Nanobody substitutions against a bacterial chemoreceptor zinc-binding domain

An arginine near the end of the target's chain marks this site, its long, positively charged side chain projecting from a helix beside exposed hydrophobic residues. The target is a bacterial chemoreceptor zinc-binding domain-containing protein, and the binder is a 113-residue nanobody. All structures and outcomes here are computed predictions, untested by experiment.

Target sequence: MNDSEKKEKINAAISAHFAWFGRIKNAIATGKSEFNPDVVKADSKCEFGQWIYSDMRGMCPNEKVFQDIRTTHAEFHKLASEALSMALSGQQAAATNEIAPSGKLTILSGKLVLLLRQL

Starting nanobody: QVQLQESGGGLVQAGGSLRLSCAASGNIFSNDIVGWYRQAPGKEREFVAAIFPPGATLYADSVKGRFTISRDNAKNTVYLQMNSLKPEDTAVYYCASLLSDYWGQGTQVTVSS

Predicted complex (target, then binder):
């Protein structure tokens, strides 16, 4: 994979995971979602997760960076699933707190960006 | 076109301090994650510190307790205060706005024993 292709995959991964904020906001506002929290929880099914579990390890500068990306991404999916579930069960204030500027999901998404900019 | 410019690098003895600055030509820092990265000769670029729009900070384990990142939104500037410098901190330090993917040219920090 050349540098241009790697940069495109990184930017696509960032964009795809930030899209979850809009989806959770919509679920908070409507009480509905086309996404199932149990499916969202799985970190291996999205395109970025498939990349993590295929050939990303060899592209990382070291094993620590790879493991940090993998675990941070898994935690992102866990928290996105929880925020979505809160929104769908009438816990709108709790879901809003997770996606707030200083919320846990927001911090995790930023951590993913920090790690990906090392590749 | 946004430009990032680092300054404040130089030669310093071990145990010394330096303050790096990263100035943006536009108002991009208030809504982006701003990070410092470093690269020593023959090594991979590594994360050093970042500051989030609401003010939360993250640090690499190797610099925690010694380095402090801060932001002055009025000046469109991010700072890296580096204390208790070690020879291992010798590198070119880069500032970046991480969501927009803008990078400075880097500033050299050299720590002598």
């Amino acid at each position: 994979m050349n540098d241009s292709e790697k940069k495109e995959k990184i930017n696509a991964a960032i964009s795809a995971h930030f899209a979850w904020f809009g989806r959770i906001k919509n679920a908070i506002a409507t009480g509905k979602s086309e996404f199932n929290p149990d499916v969202v929880k799985a970190d291996s099914k999205c395109e970025f997760g498939q990349w993590i579990y295929s050939d990303m390890r060899g592209m990382c500068p070291n094993e620590k960076v790879f493991q940090d990306i993998r675990t941070t991404h898994a935690e992102f999916h866990k928290l996105a699933s929880e925020a979505l579930s809160m929104a769908l069960s009438g816990q709108q204030a709790a879901a809003t707190n997770e996606i707030a500027p200083s919320g846990k999901l927001t911090i995790l998404s930023g951590k993913l960006v920090l790690l990906l900019r090392q590749l | 076109q946004v430009q990032l410019q680092e300054s404040g690098g130089g030669l310093v003895q071990a145990g010394g301090s330096l303050r790096l600055s990263c100035a943006a030509s536009g108002n991009i820092f208030s809504n982006d994650i701003v990070g410092w990265y470093r690269q020593a000769p023959g090594k991979e670029r590594e994360f050093v510190a970042a500051i989030f729009p609401p003010g939360a900070t993250l640090y690499a384990d190797s610099v925690k307790g010694r380095f402090t990142i801060s932001r002055d939104n009025a000046k469109n500037t991010v700072y890296l205060q580096m204390n208790s410098l070690k020879p291992e901190d010798t590198a070119v330090y880069y500032c970046a706005s991480l969501l927009s993917d803008y990078w400075g040219q880097g500033t050299q920090v050299t720590v002598s024993s």

Numbering is sequential along each chain and follows no antibody scheme. In the starting model the arginine, target Arg117, meets the binder's CDR3 residues Leu98 and Asp101 and framework residues Tyr37 and Arg45. Binder Ile33 in CDR1 and Ala50, Phe52 and Leu58 in CDR2 lie along the same helix, between target Ile107 and Leu114. Every substitution is in the binder and is made on the current lead, initially this starting design.

1. Leu98 to Tyr is predicted to weaken affinity for the target greatly. In CDR3, Leu98 rests against target Leu114 and Arg117 and makes a backbone hydrogen bond to Arg117. The mutant has no reliable docked arrangement. A rigid phenol ring is plausibly too large for a position so close to the helix.

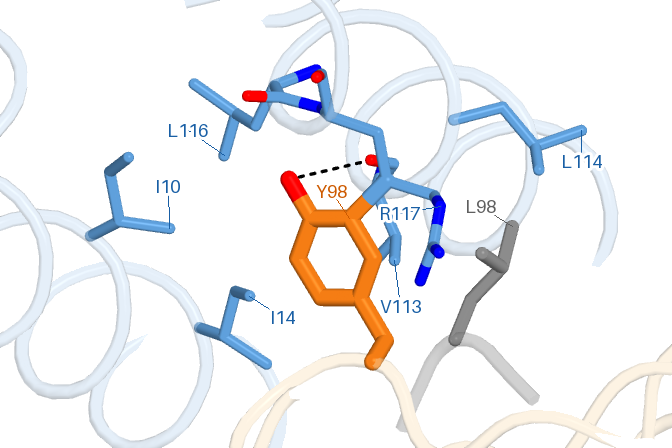
Leu98 to Tyr near target Val113, Leu114 and Arg117, with the old side chain gray, the new one orange and target residues blue. Here and below, any dashes link polar atoms that lie close in one sampled model; the text follows the consensus of the predictions, so the two can differ.

2. The Asp101 to Trp mutant is modelled as a weaker binder than the current lead. Asp101, also in CDR3, forms salt bridges with target Lys7 and Arg117, whereas the mutant cannot be placed with confidence. An indole can stack on arginine, but here that apparently does not make up for losing the negative charge.

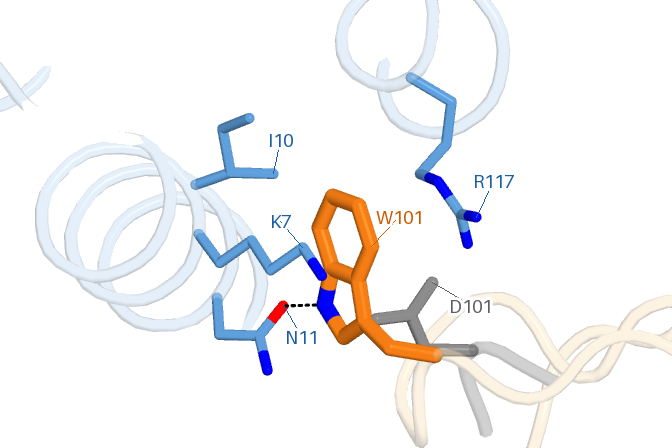
Asp101 to Trp with target Lys7, Ile10, Asn11 and Arg117.

3. Here Asp101 to Tyr is examined, and computed binding is sharply diminished. The salt bridges to target Lys7 and Arg117 give way to an uncertain binding mode. Tyrosine can hydrogen bond but is neutral, which again suggests that this basic patch prefers a carboxylate.

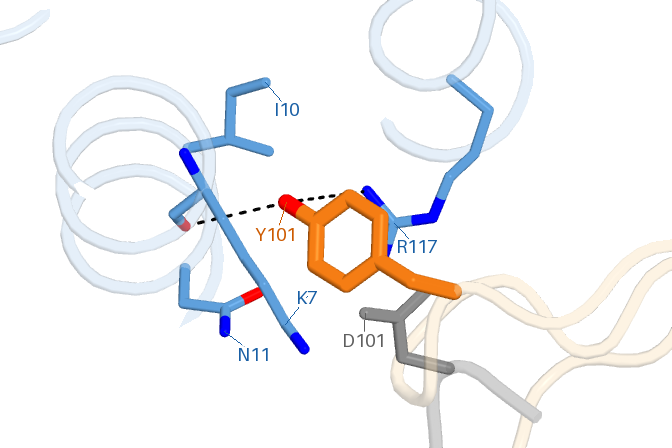
Asp101 to Tyr with target Lys7, Ile10, Asn11 and Arg117.

4. Following Ala50 to Tyr, the target is expected to be bound far worse than by the current lead. The methyl group of this CDR2 alanine touches target Leu114, and with tyrosine no dependable complex emerges. The likely cause is crowding, since a ring needs much more room and could push the helix away from the nanobody.

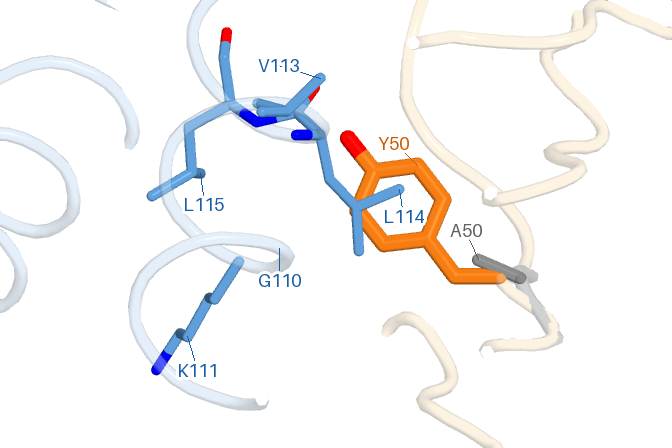
Ala50 to Tyr, laid onto the earlier design's pose, with target Gly110, Lys111 and Leu114.

5. Ser30 to Arg together with Ser100 to Lys is expected to strengthen the complex. Neither position, in CDR1 and CDR3 respectively, touches the target consistently before or after, and binder Ala50 loses its contact with target Leu114. The contacts do not explain the gain, and neither substitution can be credited alone. This mutant becomes the current lead.

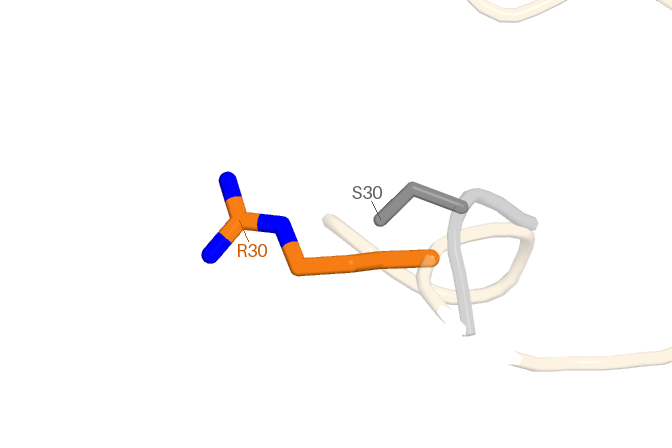
Ser30 to Arg, with no target residue close enough to be drawn.

6. Phe52 to His with Asp101 to Glu greatly lowers predicted affinity. Phe52 in CDR2 covers target Ile107 and Gly110, where the lack of a glycine side chain lets a flat ring approach the helix, while Asp101 pairs with Lys7 and Arg117. The mutant's placement is unresolved. Histidine is more polar than phenylalanine, and glutamate carries its charge one carbon farther out, so either could be responsible.

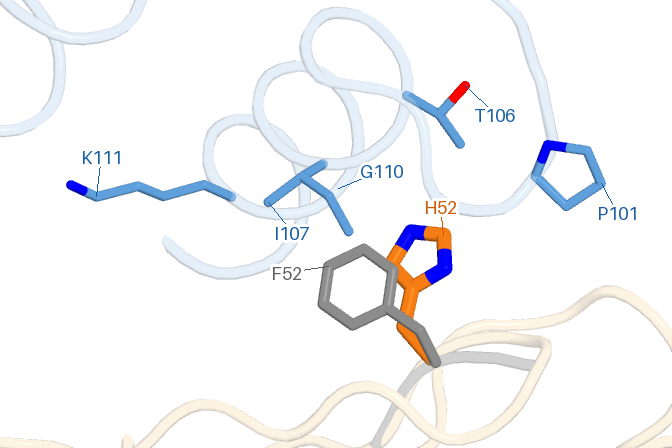
Phe52 to His, laid onto the earlier design's pose, with target Thr106, Ile107 and Gly110.

7. The Pro54 to Gly mutant is a stronger binder than the current lead in the prediction. Pro54 in CDR2 leans on target Pro101, while glycine makes no lasting contact. A lost contact does not account for an improvement, though a more flexible loop may settle more easily around nearby Phe52. Gly54 joins Arg30 and Lys100 in the current lead.

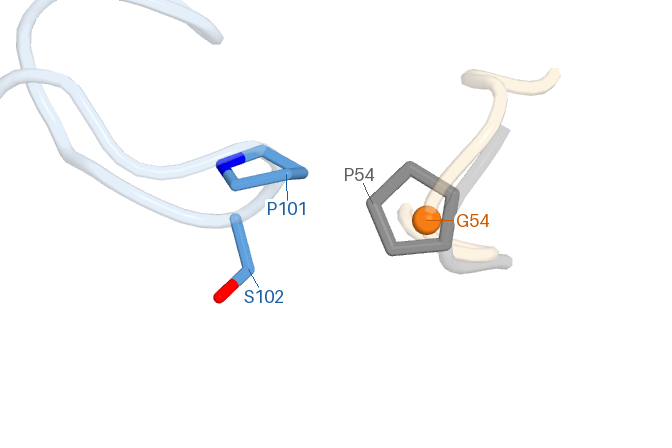
Pro54 to Gly with target Pro101 and Ser102.

8. With Phe52 to Asp, modelled binding is severely diminished. The ring over target Ile107 and Gly110 is gone, and the model finds no convincing fit. Burying a carboxylate on this nonpolar surface would strip it of water without supplying a charged partner, a probable cost on top of the lost packing.

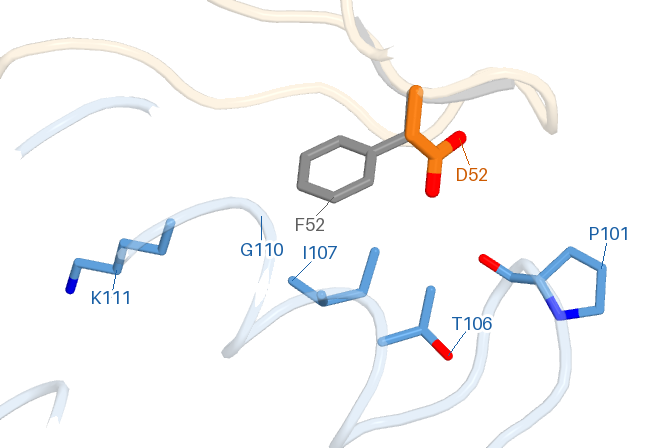
Phe52 to Asp, laid onto the earlier design's pose, with target Ile107, Gly110 and Lys111.

9. After Ile33 to Thr and Asp101 to Glu, the target is predicted to be held much less well. Ile33 in CDR1 sits against target Gly110, and Asp101 bridges to Lys7 and Arg117, but the mutant's contacts cannot be assigned reliably. Threonine offers less hydrophobic surface for the flat glycine patch, and glutamate may misplace the charge. Their effects cannot be separated.

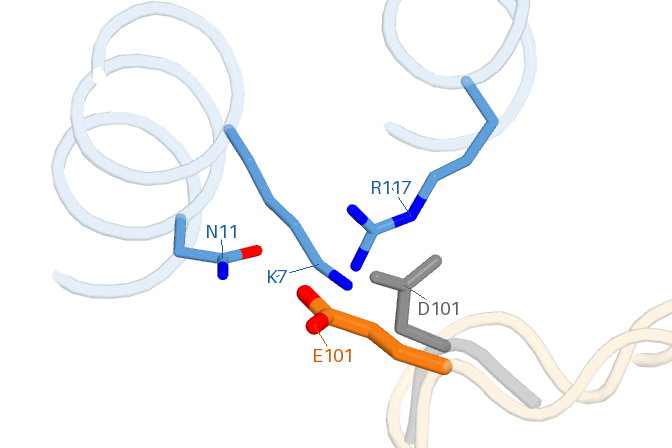
Asp101 to Glu, laid onto the earlier design's pose, with target Lys7, Asn11 and Arg117.

10. Leu98 to Asn is expected to leave the strength of the complex about unchanged. Like leucine in the current lead, asparagine touches target Leu114 and keeps the backbone hydrogen bond to Arg117. Binder Ile33 and Ala50 also gain contact with Leu114, with no net benefit. Modest size seems to matter more here than hydrophobicity. The current lead keeps Leu98.

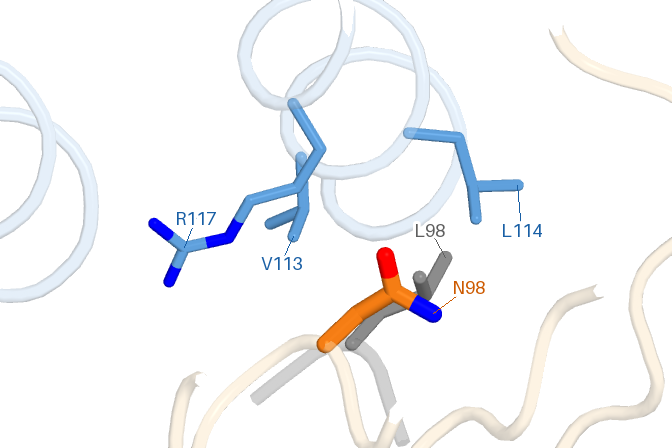
Leu98 to Asn with target Val113, Leu114 and Arg117.

11. Asp101 to Tyr, now on the lead carrying Arg30, Gly54 and Lys100, weakens predicted affinity by a wide margin. This time the contacts are interpretable: tyrosine lies against target Lys7 and Arg117, but the salt bridges are gone. Binder Leu98 picks up target Val113, which does not compensate. Touching the basic residues appears to be a poor replacement for pairing with their charge.

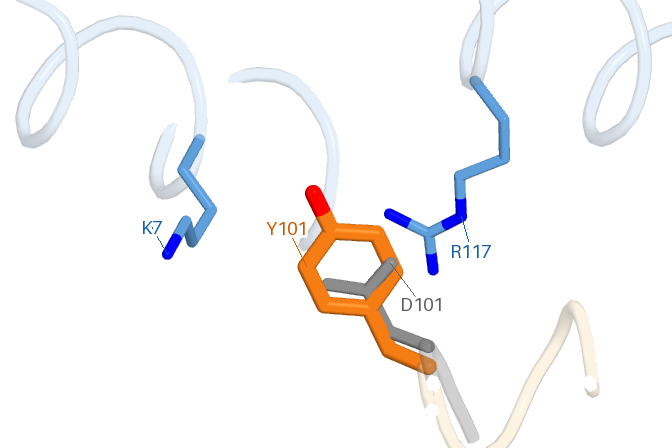
Asp101 to Tyr with target Lys7 and Arg117.

12. The Phe52 to Ser mutant is computed to be a far weaker binder than the current lead. Packing on target Ile107 and Gly110 is replaced by an ill-defined interface. Serine is uncharged, so its similarity in outcome to aspartate suggests that losing the large hydrophobic ring is enough to do the damage.

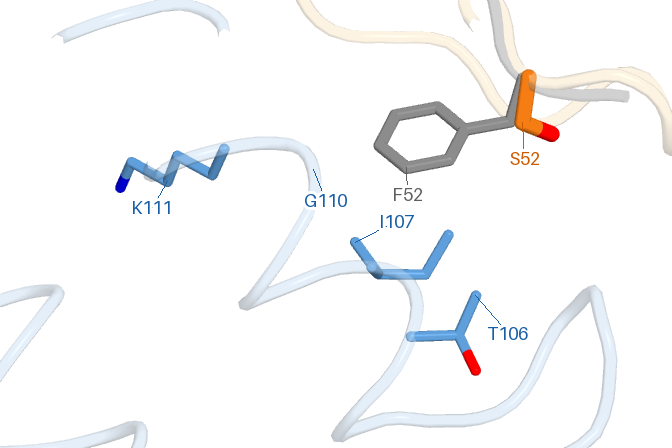
Phe52 to Ser, laid onto the earlier design's pose, with target Thr106, Ile107 and Gly110.

13. Here Leu58 to Ser is combined with Asp101 to Glu, and predicted binding falls steeply. Leu58 in CDR2 lies on target Lys111 and Leu114, Asp101 holds its usual salt bridges, and the mutant docks without confidence. Serine is probably too short and polar to cover leucine and the hydrocarbon stem of lysine. However, Glu101 is shared with the poor mutants of paragraphs 6 and 9 and could explain all of them.

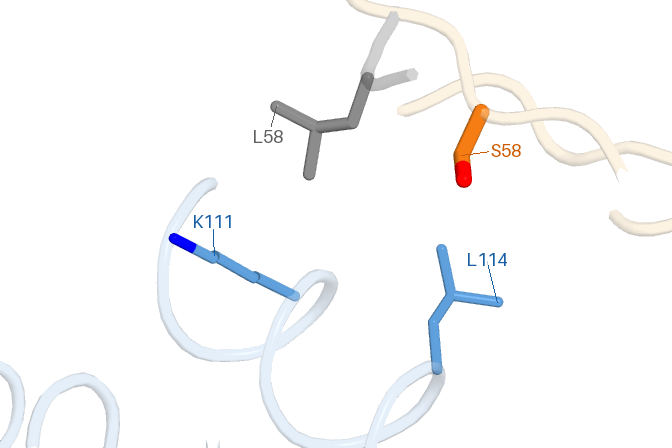
Leu58 to Ser with target Lys111 and Leu114.

14. Following Phe52 to Ser and Leu99 to Gln, the target is expected to be bound much more weakly. Phe52 covers target Ile107 and Gly110, and Leu99 in CDR3 fits against Phe18 and Val113. With both made polar, no trustworthy arrangement is found. An amide seems ill suited to the Phe18 patch, but Ser52 alone already causes a large predicted loss, so the effect of Gln99 is unknown.

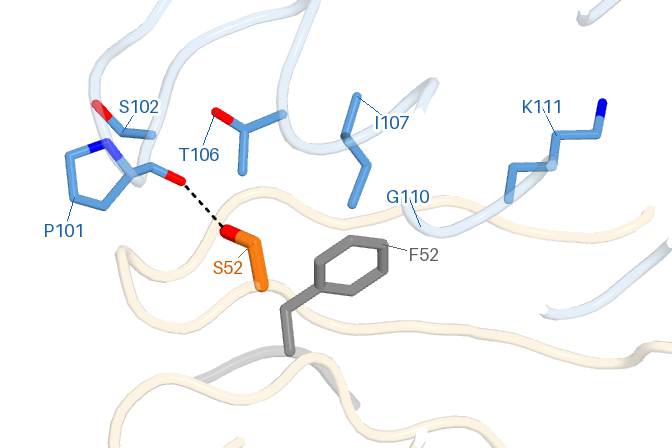
Phe52 to Ser with target Pro101, Thr106, Ile107 and Gly110.

15. Leu98 to Thr is predicted to strengthen the complex. Threonine keeps the contact with target Leu114 and the backbone hydrogen bond to Arg117, and adds packing on Val113. Binder Ile33 and Ala50 also reach Leu114, but they do so with Asn98 too, without benefit. The short, branched side chain meeting Val113 is therefore the likelier explanation, consistent with a tight space that tolerates asparagine but not tyrosine. Thr98 is carried into the current lead.

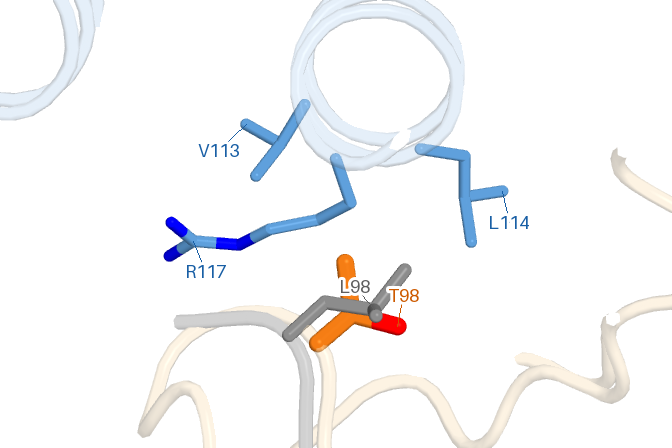
Leu98 to Thr with target Val113, Leu114 and Arg117.

16. Leu58 to Val with Leu99 to Pro greatly reduces computed affinity. In the current lead Leu58 rests on target Lys111, and Leu99 on Phe18 and Val113, while the mutant's position on the target is uncertain. Both replacements shorten the hydrophobic reach, and proline also constrains the backbone beside the hydrogen bond at position 98. Either or both may be at fault.

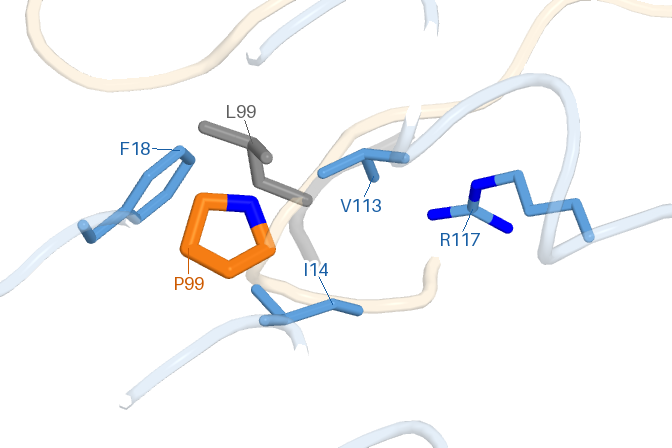
Leu99 to Pro with target Ile14, Phe18, Val113 and Arg117.

The best design overall is the mutant of paragraph 15, which carries Ser30 to Arg, Pro54 to Gly, Leu98 to Thr and Ser100 to Lys. It is predicted to bind far better than the starting design, with moderate confidence in its modelled interface.

Final nanobody: QVQLQESGGGLVQAGGSLRLSCAASGNIFRNDIVGWYRQAPGKEREFVAAIFPGGATLYADSVKGRFTISRDNAKNTVYLQMNSLKPEDTAVYYCASTLKDYWGQGTQVTVSS

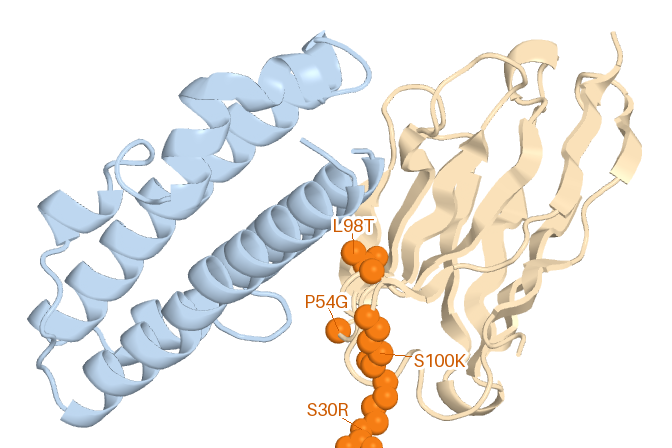
The whole final complex, with the target pale blue, the binder pale orange and side chains that differ from the start as orange spheres.

The predictions favor a binder that surrounds target Arg117 and fits closely along its helix. In the final model, binder Asp101 makes a salt bridge to Arg117, Arg45 and Thr98 hydrogen bond to it through backbone atoms, and Tyr37 and Trp103 lie against it. Framework Tyr37 and Phe47 also hold the helix end at target Leu114 and Gln118, and Glu44 touches Pro61, though no framework position is varied here. Position 101 does best as aspartate: aromatic replacements fare worse, and glutamate is suspect although never tested alone.

Along the helix, the predictions favor a large hydrophobic ring at binder position 52 over target Ile107 and Gly110, a small residue at 50 against Leu114, and a compact threonine at 98 against Val113 and Leu114. Binder Ile33, Leu58 and Leu99 supply aliphatic packing on target Gly110, Lys111 and Phe18 respectively and seem worth keeping, though each is changed only in combination. Away from these contacts, Gly54 and the Arg30 and Lys100 pair are preferred for reasons that remain unclear. The changes to avoid are bulky rings at 50 or 98, small polar or charged residues at 52, and loss of the negative charge at 101.